Researcher: The target is the sperm-associated antigen 7 homolog from Eumalacostraca.

Its sequence: MDLLDSIMSKMAKPPSIDDKQKKLMREQQKVLDEARSKEREELSKFRRQMEQRVHSFILDDRLEKLRLEPMEQVARSVVRDVADVAGLTTYTFGVEGEDRYVMLFKKDYPLDERELHAYRNGLEWDPAQAQRLTAQLAEAQR

The starting nanobody, numbered sequentially along its chain: DVQLVESGGGLVQPGGSLRLSCAASESLSSIHYMAWYRQGPGEQRELVAVISDNGFTVYADSVKGRFTISRDNAKNMVYLLMSNLRPEDTAVYYCNRGRRPPWGQGTQVTVSS

Folding the sequences together gives this model.
Amino acid sequence: MDLLDSIMSKMAKPPSIDDKQKKLMREQQKVLDEARSKEREELSKFRRQMEQRVHSFILDDRLEKLRLEPMEQVARSVVRDVADVAGLTTYTFGVEGEDRYVMLFKKDYPLDERELHAYRNGLEWDPAQAQRLTAQLAEAQR
Amino acid sequence: DVQLVESGGGLVQPGGSLRLSCAASESLSSIHYMAWYRQGPGEQRELVAVISDNGFTVYADSVKGRFTISRDNAKNMVYLLMSNLRPEDTAVYYCNRGRRPPWGQGTQVTVSS
Repeated sequence: MDLLDSIMSKMAKPPSIDDKQKKLMREQQKVLDEARSKEREELSKFRRQMEQRVHSFILDDRLEKLRLEPMEQVARSVVRDVADVAGLTTYTFGVEGEDRYVMLFKKDYPLDERELHAYRNGLEWDPAQAQRLTAQLAEAQR
Repeated sequence: DVQLVESGGGLVQPGGSLRLSCAASESLSSIHYMAWYRQGPGEQRELVAVISDNGFTVYADSVKGRFTISRDNAKNMVYLLMSNLRPEDTAVYYCNRGRRPPWGQGTQVTVSS
């Protein structure tokens, strides 16, 4: 049950002023229906834009991964669906309500456990960093 | 270490069609992406079309609607059907699994009136 339905039920108050309440509720329902329609249109537009970004990523064979900007859960679900259709691997990082984002990978990219741990800890990743981390771990174990 | 052999190129008039073939030495069923590239005289190799293991395809804007990439995993073949060919499609065409050596010899396509 969404917030709009909850608000509507609370506003349905005294039956003794029935005609005015009925008109108010119909006007509110029309506004809610228009808002829901606009939301669907925006989500469809977002999906088409994301499909174009994913197609460009696939066509650029120099890229093996793509970090997307932070997004709300609904938008991230659309991204994951678009990526699944395109045969890409997805991971989600960051903190919900702050910077939660999706990262896309081409399926033949050799994901390293250390790379995933870096992203989970809010760090960037590069091959030189991987070499430094490997050397630090070997030195610490000695 | 997938060996790739391109074939099917030739001389064709504008508006003509060709089908390029790419034979792989290993099973394509374990290869997520196969692609066709082309390289014109003095140009860098450019990506033309991609096909994924689930059949999803992507095309460069310059060939969209005229070229069709396909794969036959049972025959270890990748194809590029080129229709409505133009002089600017003249290039050496290569197939590859995502810019990974070794590259094949390529097959020459020349579109000329």

Modeller: All structures and effects here are computational predictions, assessed at the interface rather than measured.

Researcher: What does the first mutation, R99Y in the binder's CDR3 loop, do?

Modeller: Predicted binding is weaker than for the starting design, which remains our reference. Arg99 rests against the target's Asp61 and forms a salt bridge with it, despite the nearby positive charge of target Arg62. Tyrosine cannot make that bridge, which may be why the variant has no dependable binding pose.

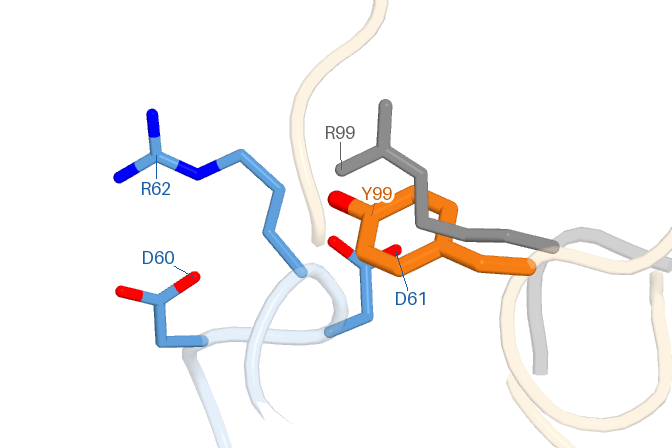
R99Y is overlaid on the reference pose near target Asp60, Asp61 and Arg62, with the old side chain gray, the new one orange and target residues blue. Each close-up shows one of several predicted models, with close polar atoms joined by dashes; some don't hold up in repeat predictions, and the text doesn't count them.

Researcher: And a smaller hydrophobic residue there, R99V?

Modeller: It also underperforms in silico. Valine's contacts are uncertain because the binder cannot be placed reliably, but it has neither the reach nor the charge that arginine brings to target Asp61.

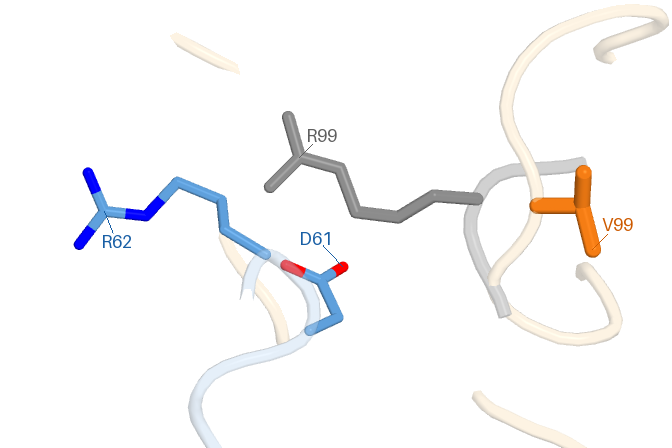
R99V is superimposed on the reference pose beside target Asp61 and Arg62.

Researcher: How does F56W in CDR2 fare?

Modeller: The calculation disfavors it. The binder's Phe56 lies against a largely hydrophobic, helical patch formed by target His55, Ile58, Val85 and Ala86. With tryptophan, no trustworthy arrangement emerges. Its larger double ring may fit this patch less well, even though it is still aromatic.

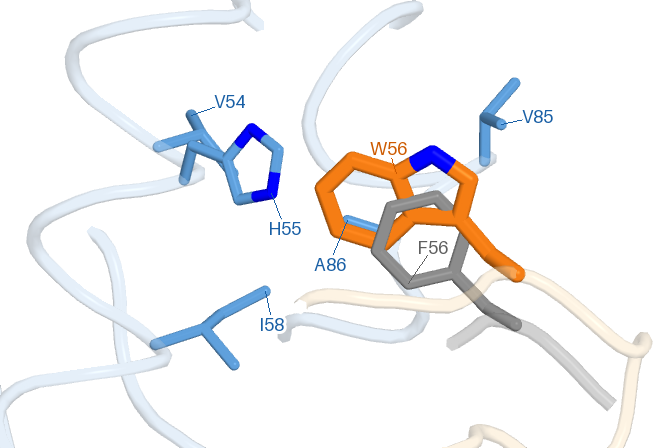
F56W is shown with target Val54, His55, Ile58, Val85 and Ala86.

Researcher: What about Y33I in CDR1?

Modeller: That is a poorer predicted binder. Tyr33 hydrogen-bonds to the backbone of target Gly87 and leans on target Lys106, whereas the isoleucine variant's placement is unresolved. A short side chain that branches near the backbone may struggle to cover the same surface.

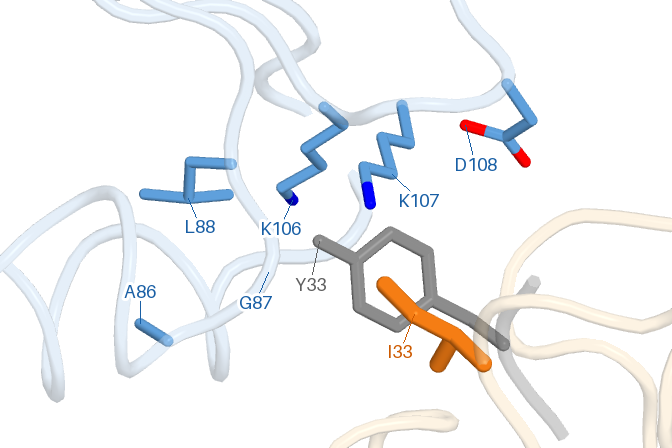
Y33I appears beside target Ala86, Gly87, Leu88, Lys106, Lys107 and Asp108.

Researcher: And methionine at that position, Y33M?

Modeller: Predicted binding is about the same, so the reference keeps tyrosine. Methionine gives up the hydrogen bond and only brushes target Ile58, Ala86, Gly87, Leu88 and Asp108, while binder Phe56 loses its packing against Ile58. Perhaps the flexible chain compensates through these light contacts. The bond to Gly87 appears dispensable.

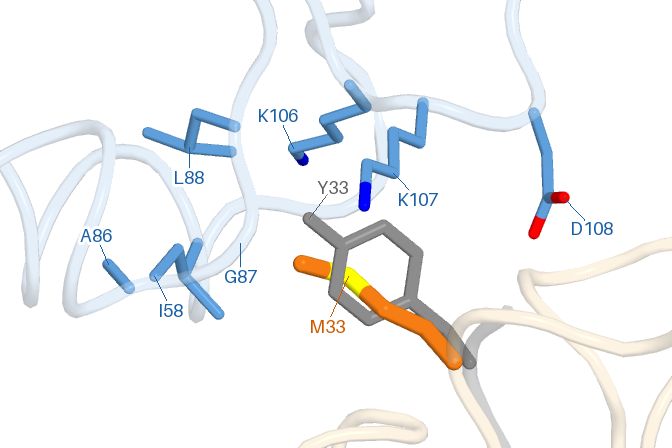
Y33M is drawn with target Ile58, Ala86, Gly87, Leu88, Lys106, Lys107 and Asp108.

Researcher: Back in CDR3, what happens with R99G?

Modeller: Predicted binding weakens, and the complex has no well-defined geometry. Glycine removes the side chain that pairs with target Asp61, and it may also loosen the loop.

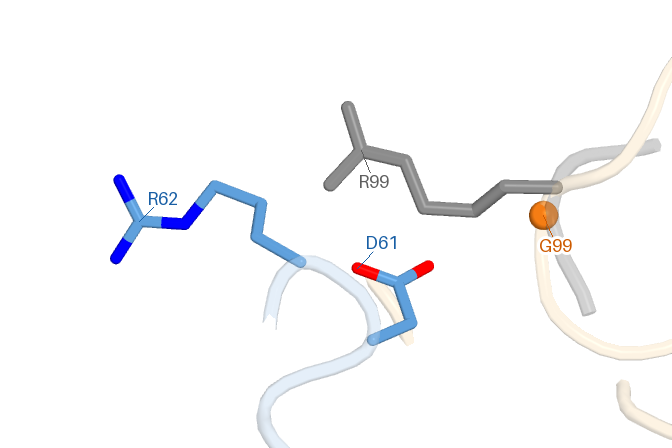
R99G is laid onto the reference pose near target Asp61 and Arg62.

Researcher: What does S52L do in CDR2?

Modeller: It underperforms the reference in silico. Ser52 has no consistent contact with the target, and the leucine variant cannot be positioned with confidence, so the contacts do not explain this result. An awkward fit of the branched side chain is only a possibility.

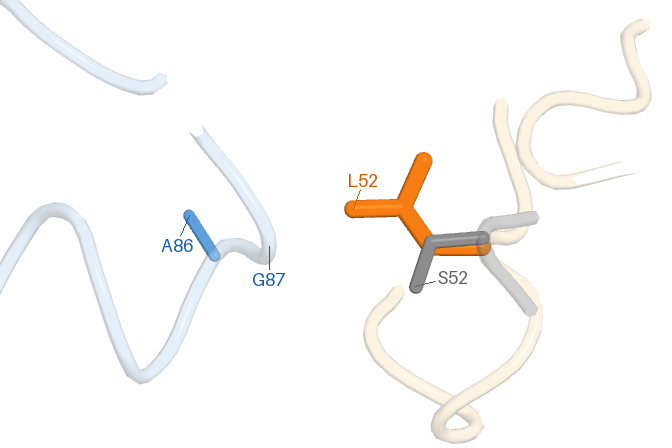
S52L is shown next to target Ala86 and Gly87.

Researcher: How does a polar residue do in CDR3, with R99T?

Modeller: It is disfavored by the calculation. Arginine's salt bridge to target Asp61 is gone, and no reliable pose shows what replaces it. A hydroxyl can hydrogen-bond to aspartate, but threonine probably holds it too close to the backbone.

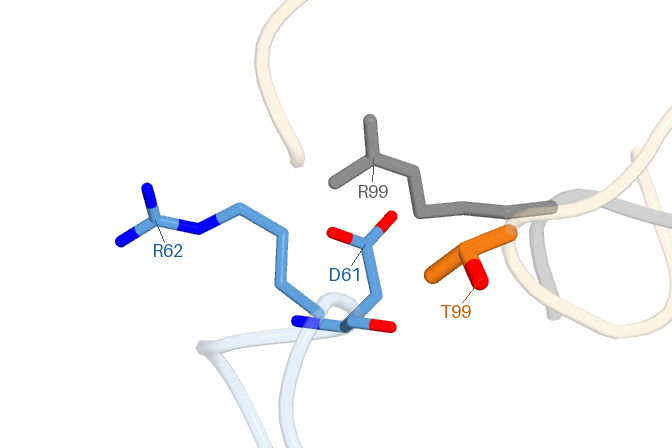
R99T is overlaid on the reference pose with target Asp61 and Arg62.

Researcher: And R99S?

Modeller: Serine makes a poorer predicted binder too, again with uncertain placement. Dropping threonine's methyl group is no remedy, which points to the missing bridge to target Asp61 as the shared problem.

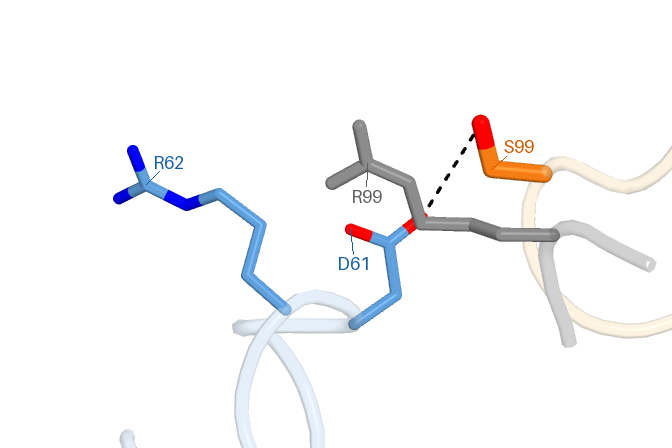
R99S appears alongside target Asp61 and Arg62.

Researcher: What comes of H32D, which puts an acid into CDR1?

Modeller: Binding is predicted to be weaker. The binder's His32 sits against Lys107 and Asp108 in a target loop, while the aspartate variant has no settled pose. It loses the ring's packing surface, and repulsion from Asp108 might outweigh any attraction to Lys107.

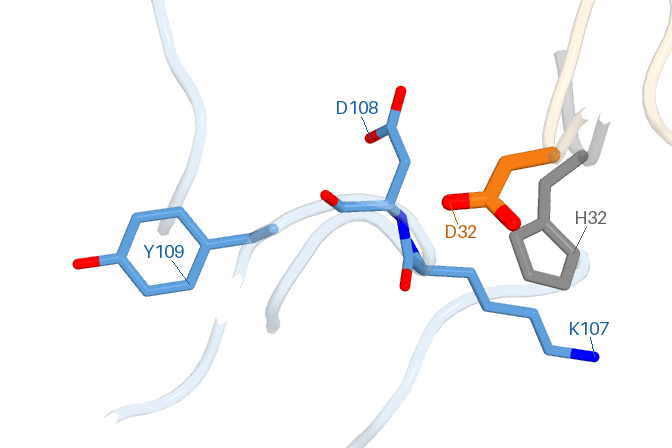
H32D is superimposed on the reference pose by target Lys107, Asp108 and Tyr109.

Researcher: What about G98K in CDR3?

Modeller: Predicted binding is far stronger, and this becomes the reference. Gly98 has no persistent target contact, but Lys98 forms salt bridges with target Glu64 and Asp108. Binder Tyr33 also gains a hydrogen bond to the backbone of target Lys107 and packing against Lys107 and Asp108. The long, positive side chain seems well suited to linking acids from separate target loops, and may help seat CDR1 as well.

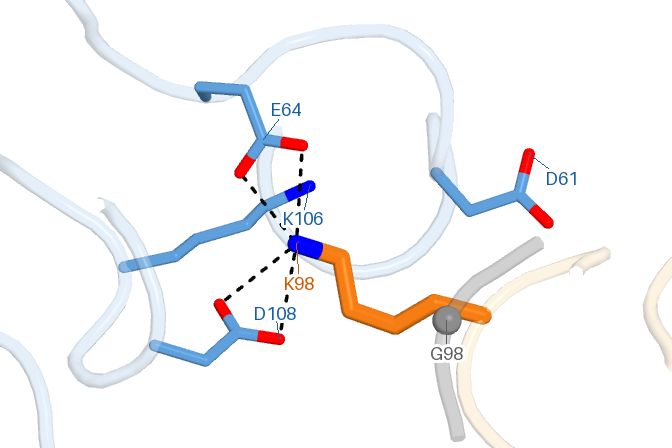
G98K is shown among target Asp61, Glu64, Lys106 and Asp108.

Researcher: With Lys98 carried forward, how does Y59K in CDR2 compare?

Modeller: It is roughly level in silico and is not kept. Either residue at binder position 59 merely grazes the target's Leu59, so this side chain probably contributes little.

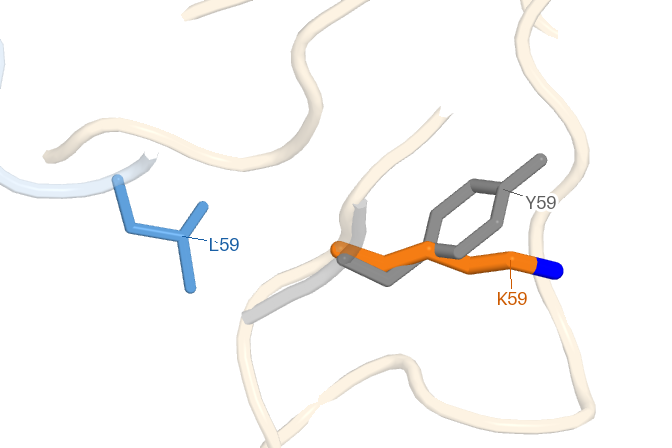
The binder's Y59K is drawn beside the target's Leu59.

Researcher: And a large aromatic residue, Y59W?

Modeller: The calculation again has no clear preference, and the reference stands. Tyrosine's glancing contact with target Leu59 gives way to a hydrogen bond from Trp59's backbone to target His55. Meanwhile, binder Phe56 stops packing against His55, so gain and loss may cancel.

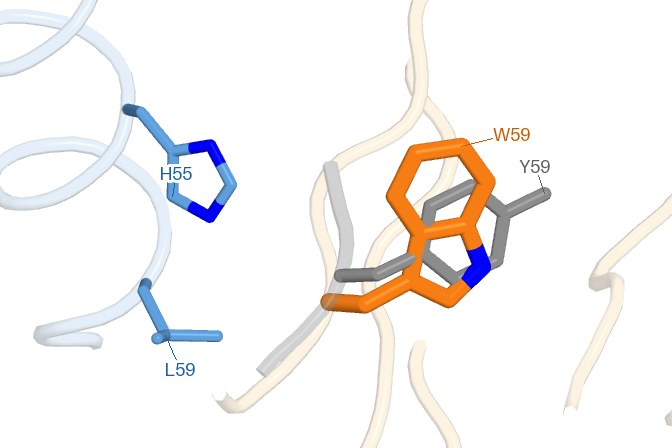
Y59W appears with target His55 and Leu59.

Researcher: The next round is S52M in CDR2. What is the result?

Modeller: It outperforms the reference in silico and is carried forward. Ser52 by now just skims target Ala86, whereas methionine lightly touches Ile58, Ala86, Gly87 and Leu88. Binder Tyr33 loses its hydrogen bond to target Gly87 and its packing against Lys107. Flexible, unbranched methionine may follow this mostly nonpolar surface well enough to outweigh that. The earlier leucine variant lacks Lys98, though, so side-chain shape is not the only difference between those rounds.

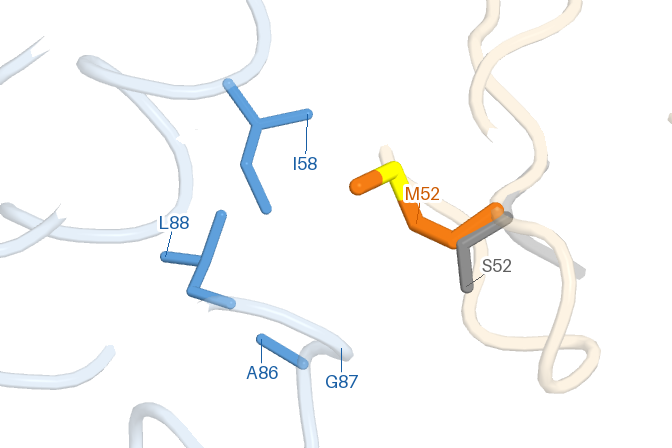
S52M is shown with target Ile58, Ala86, Gly87 and Leu88.

Researcher: What does R99K do in this reference?

Modeller: It gives a poorer predicted binder, so arginine stays. Lysine still lies against target Asp61, but the salt bridge disappears. Positive charge alone seems insufficient here: arginine's longer reach and flat guanidinium group probably meet the carboxylate at a better distance and angle.

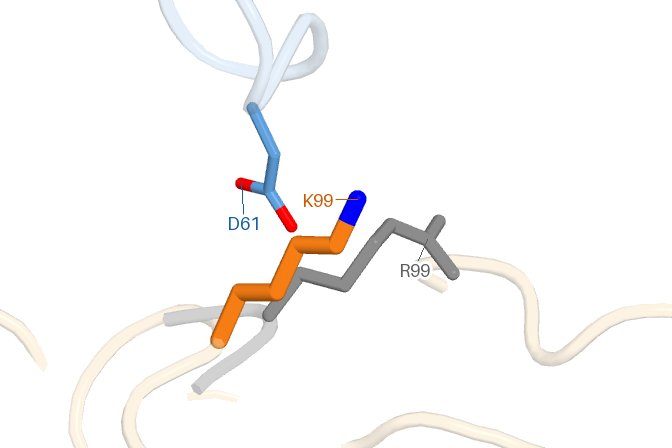
R99K is drawn next to target Asp61.

Researcher: How does H32Y in CDR1 fare?

Modeller: The calculation favors it, making it the new reference. Like histidine, Tyr32 contacts target Lys107 and Asp108, but it also lies against Gly87 and Lys106 and hydrogen-bonds to the backbones of Gly87 and Lys107. In exchange, binder Tyr33 loses its packing against Lys106, and binder Asp53 its salt bridge with Lys107. The larger, hydroxyl-bearing ring appears to repay those losses by spanning neighbouring target loops.

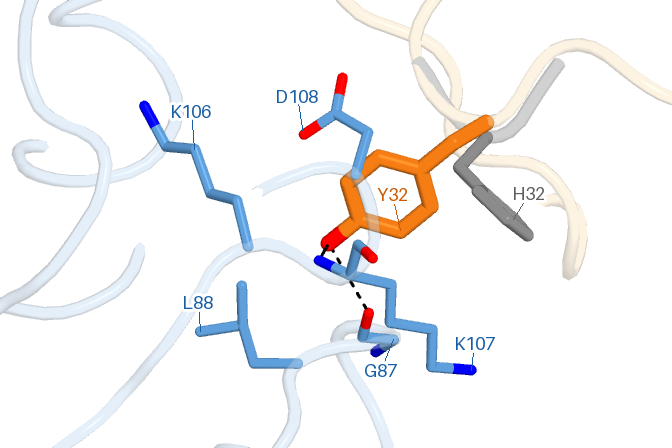
H32Y appears among target Gly87, Leu88, Lys106, Lys107 and Asp108.

Researcher: With Tyr32 in place, what about Y33G beside it?

Modeller: Predicted binding is far weaker, and Tyr33 is retained. In this reference it rests against target Ile58 and hydrogen-bonds to that residue's backbone, while glycine makes no lasting contact. Binder Tyr32 also loses its hydrogen bond to target Lys107, and binder Lys98 its packing against target Asp61. This suggests that side-chain bulk at position 33 supports the surrounding interface too.

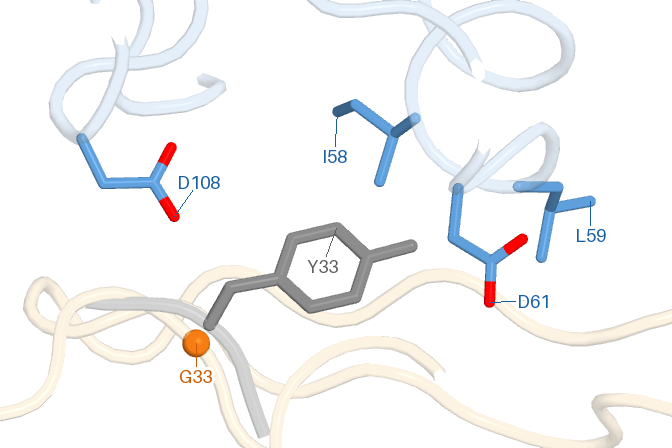
Y33G is shown with target Ile58, Leu59, Asp61 and Asp108.

Researcher: Which design comes out best overall?

Modeller: The one combining G98K, S52M and H32Y. It is a far better predicted binder than the starting nanobody, and its interface is modelled with confidence.

Its sequence: DVQLVESGGGLVQPGGSLRLSCAASESLSSIYYMAWYRQGPGEQRELVAVIMDNGFTVYADSVKGRFTISRDNAKNMVYLLMSNLRPEDTAVYYCNRKRRPPWGQGTQVTVSS

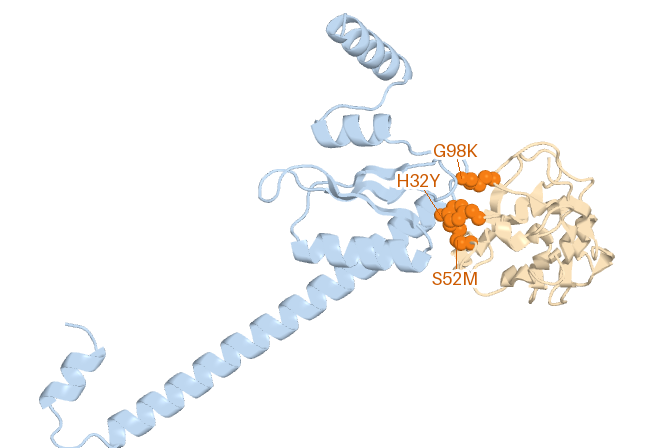
The whole final complex is shown with the target pale blue, the binder pale orange and the side chains from H32Y, S52M and G98K as orange spheres.

Researcher: So what does this target want from a binder?

Modeller: The predictions favor well-placed positive side chains facing its acidic loop residues: lysine at binder position 98 for target Glu64 and Asp108, and arginine at 99 for target Asp61, which also hydrogen-bonds with the framework's Tyr37.

On the helical surface they favor hydrophobic cover. Binder Phe56 and Val58 lie over target His55 and Ile58, with Phe56 extending to Val85 and Ala86. Binder Val50 and Met52 also meet Ile58 in the final model, while binder Leu47 and Val58 cover target Leu59.

Exposed target backbone offers hydrogen bonds: Gly87 and Lys107 to binder Tyr32, Ile58 to binder Tyr33, and Val85 to binder Asn54. Tyrosine suits the CDR1 positions, probably because it combines packing with a polar tip, although methionine at 33 is tolerated in the starting design.

The calculations argue against replacing the binder's Arg99, even with lysine, and against aspartate at 32, isoleucine or glycine at 33, leucine at 52 and tryptophan at 56, at least in the backgrounds where they appear. Neither lysine nor tryptophan at binder position 59 offers a predicted advantage.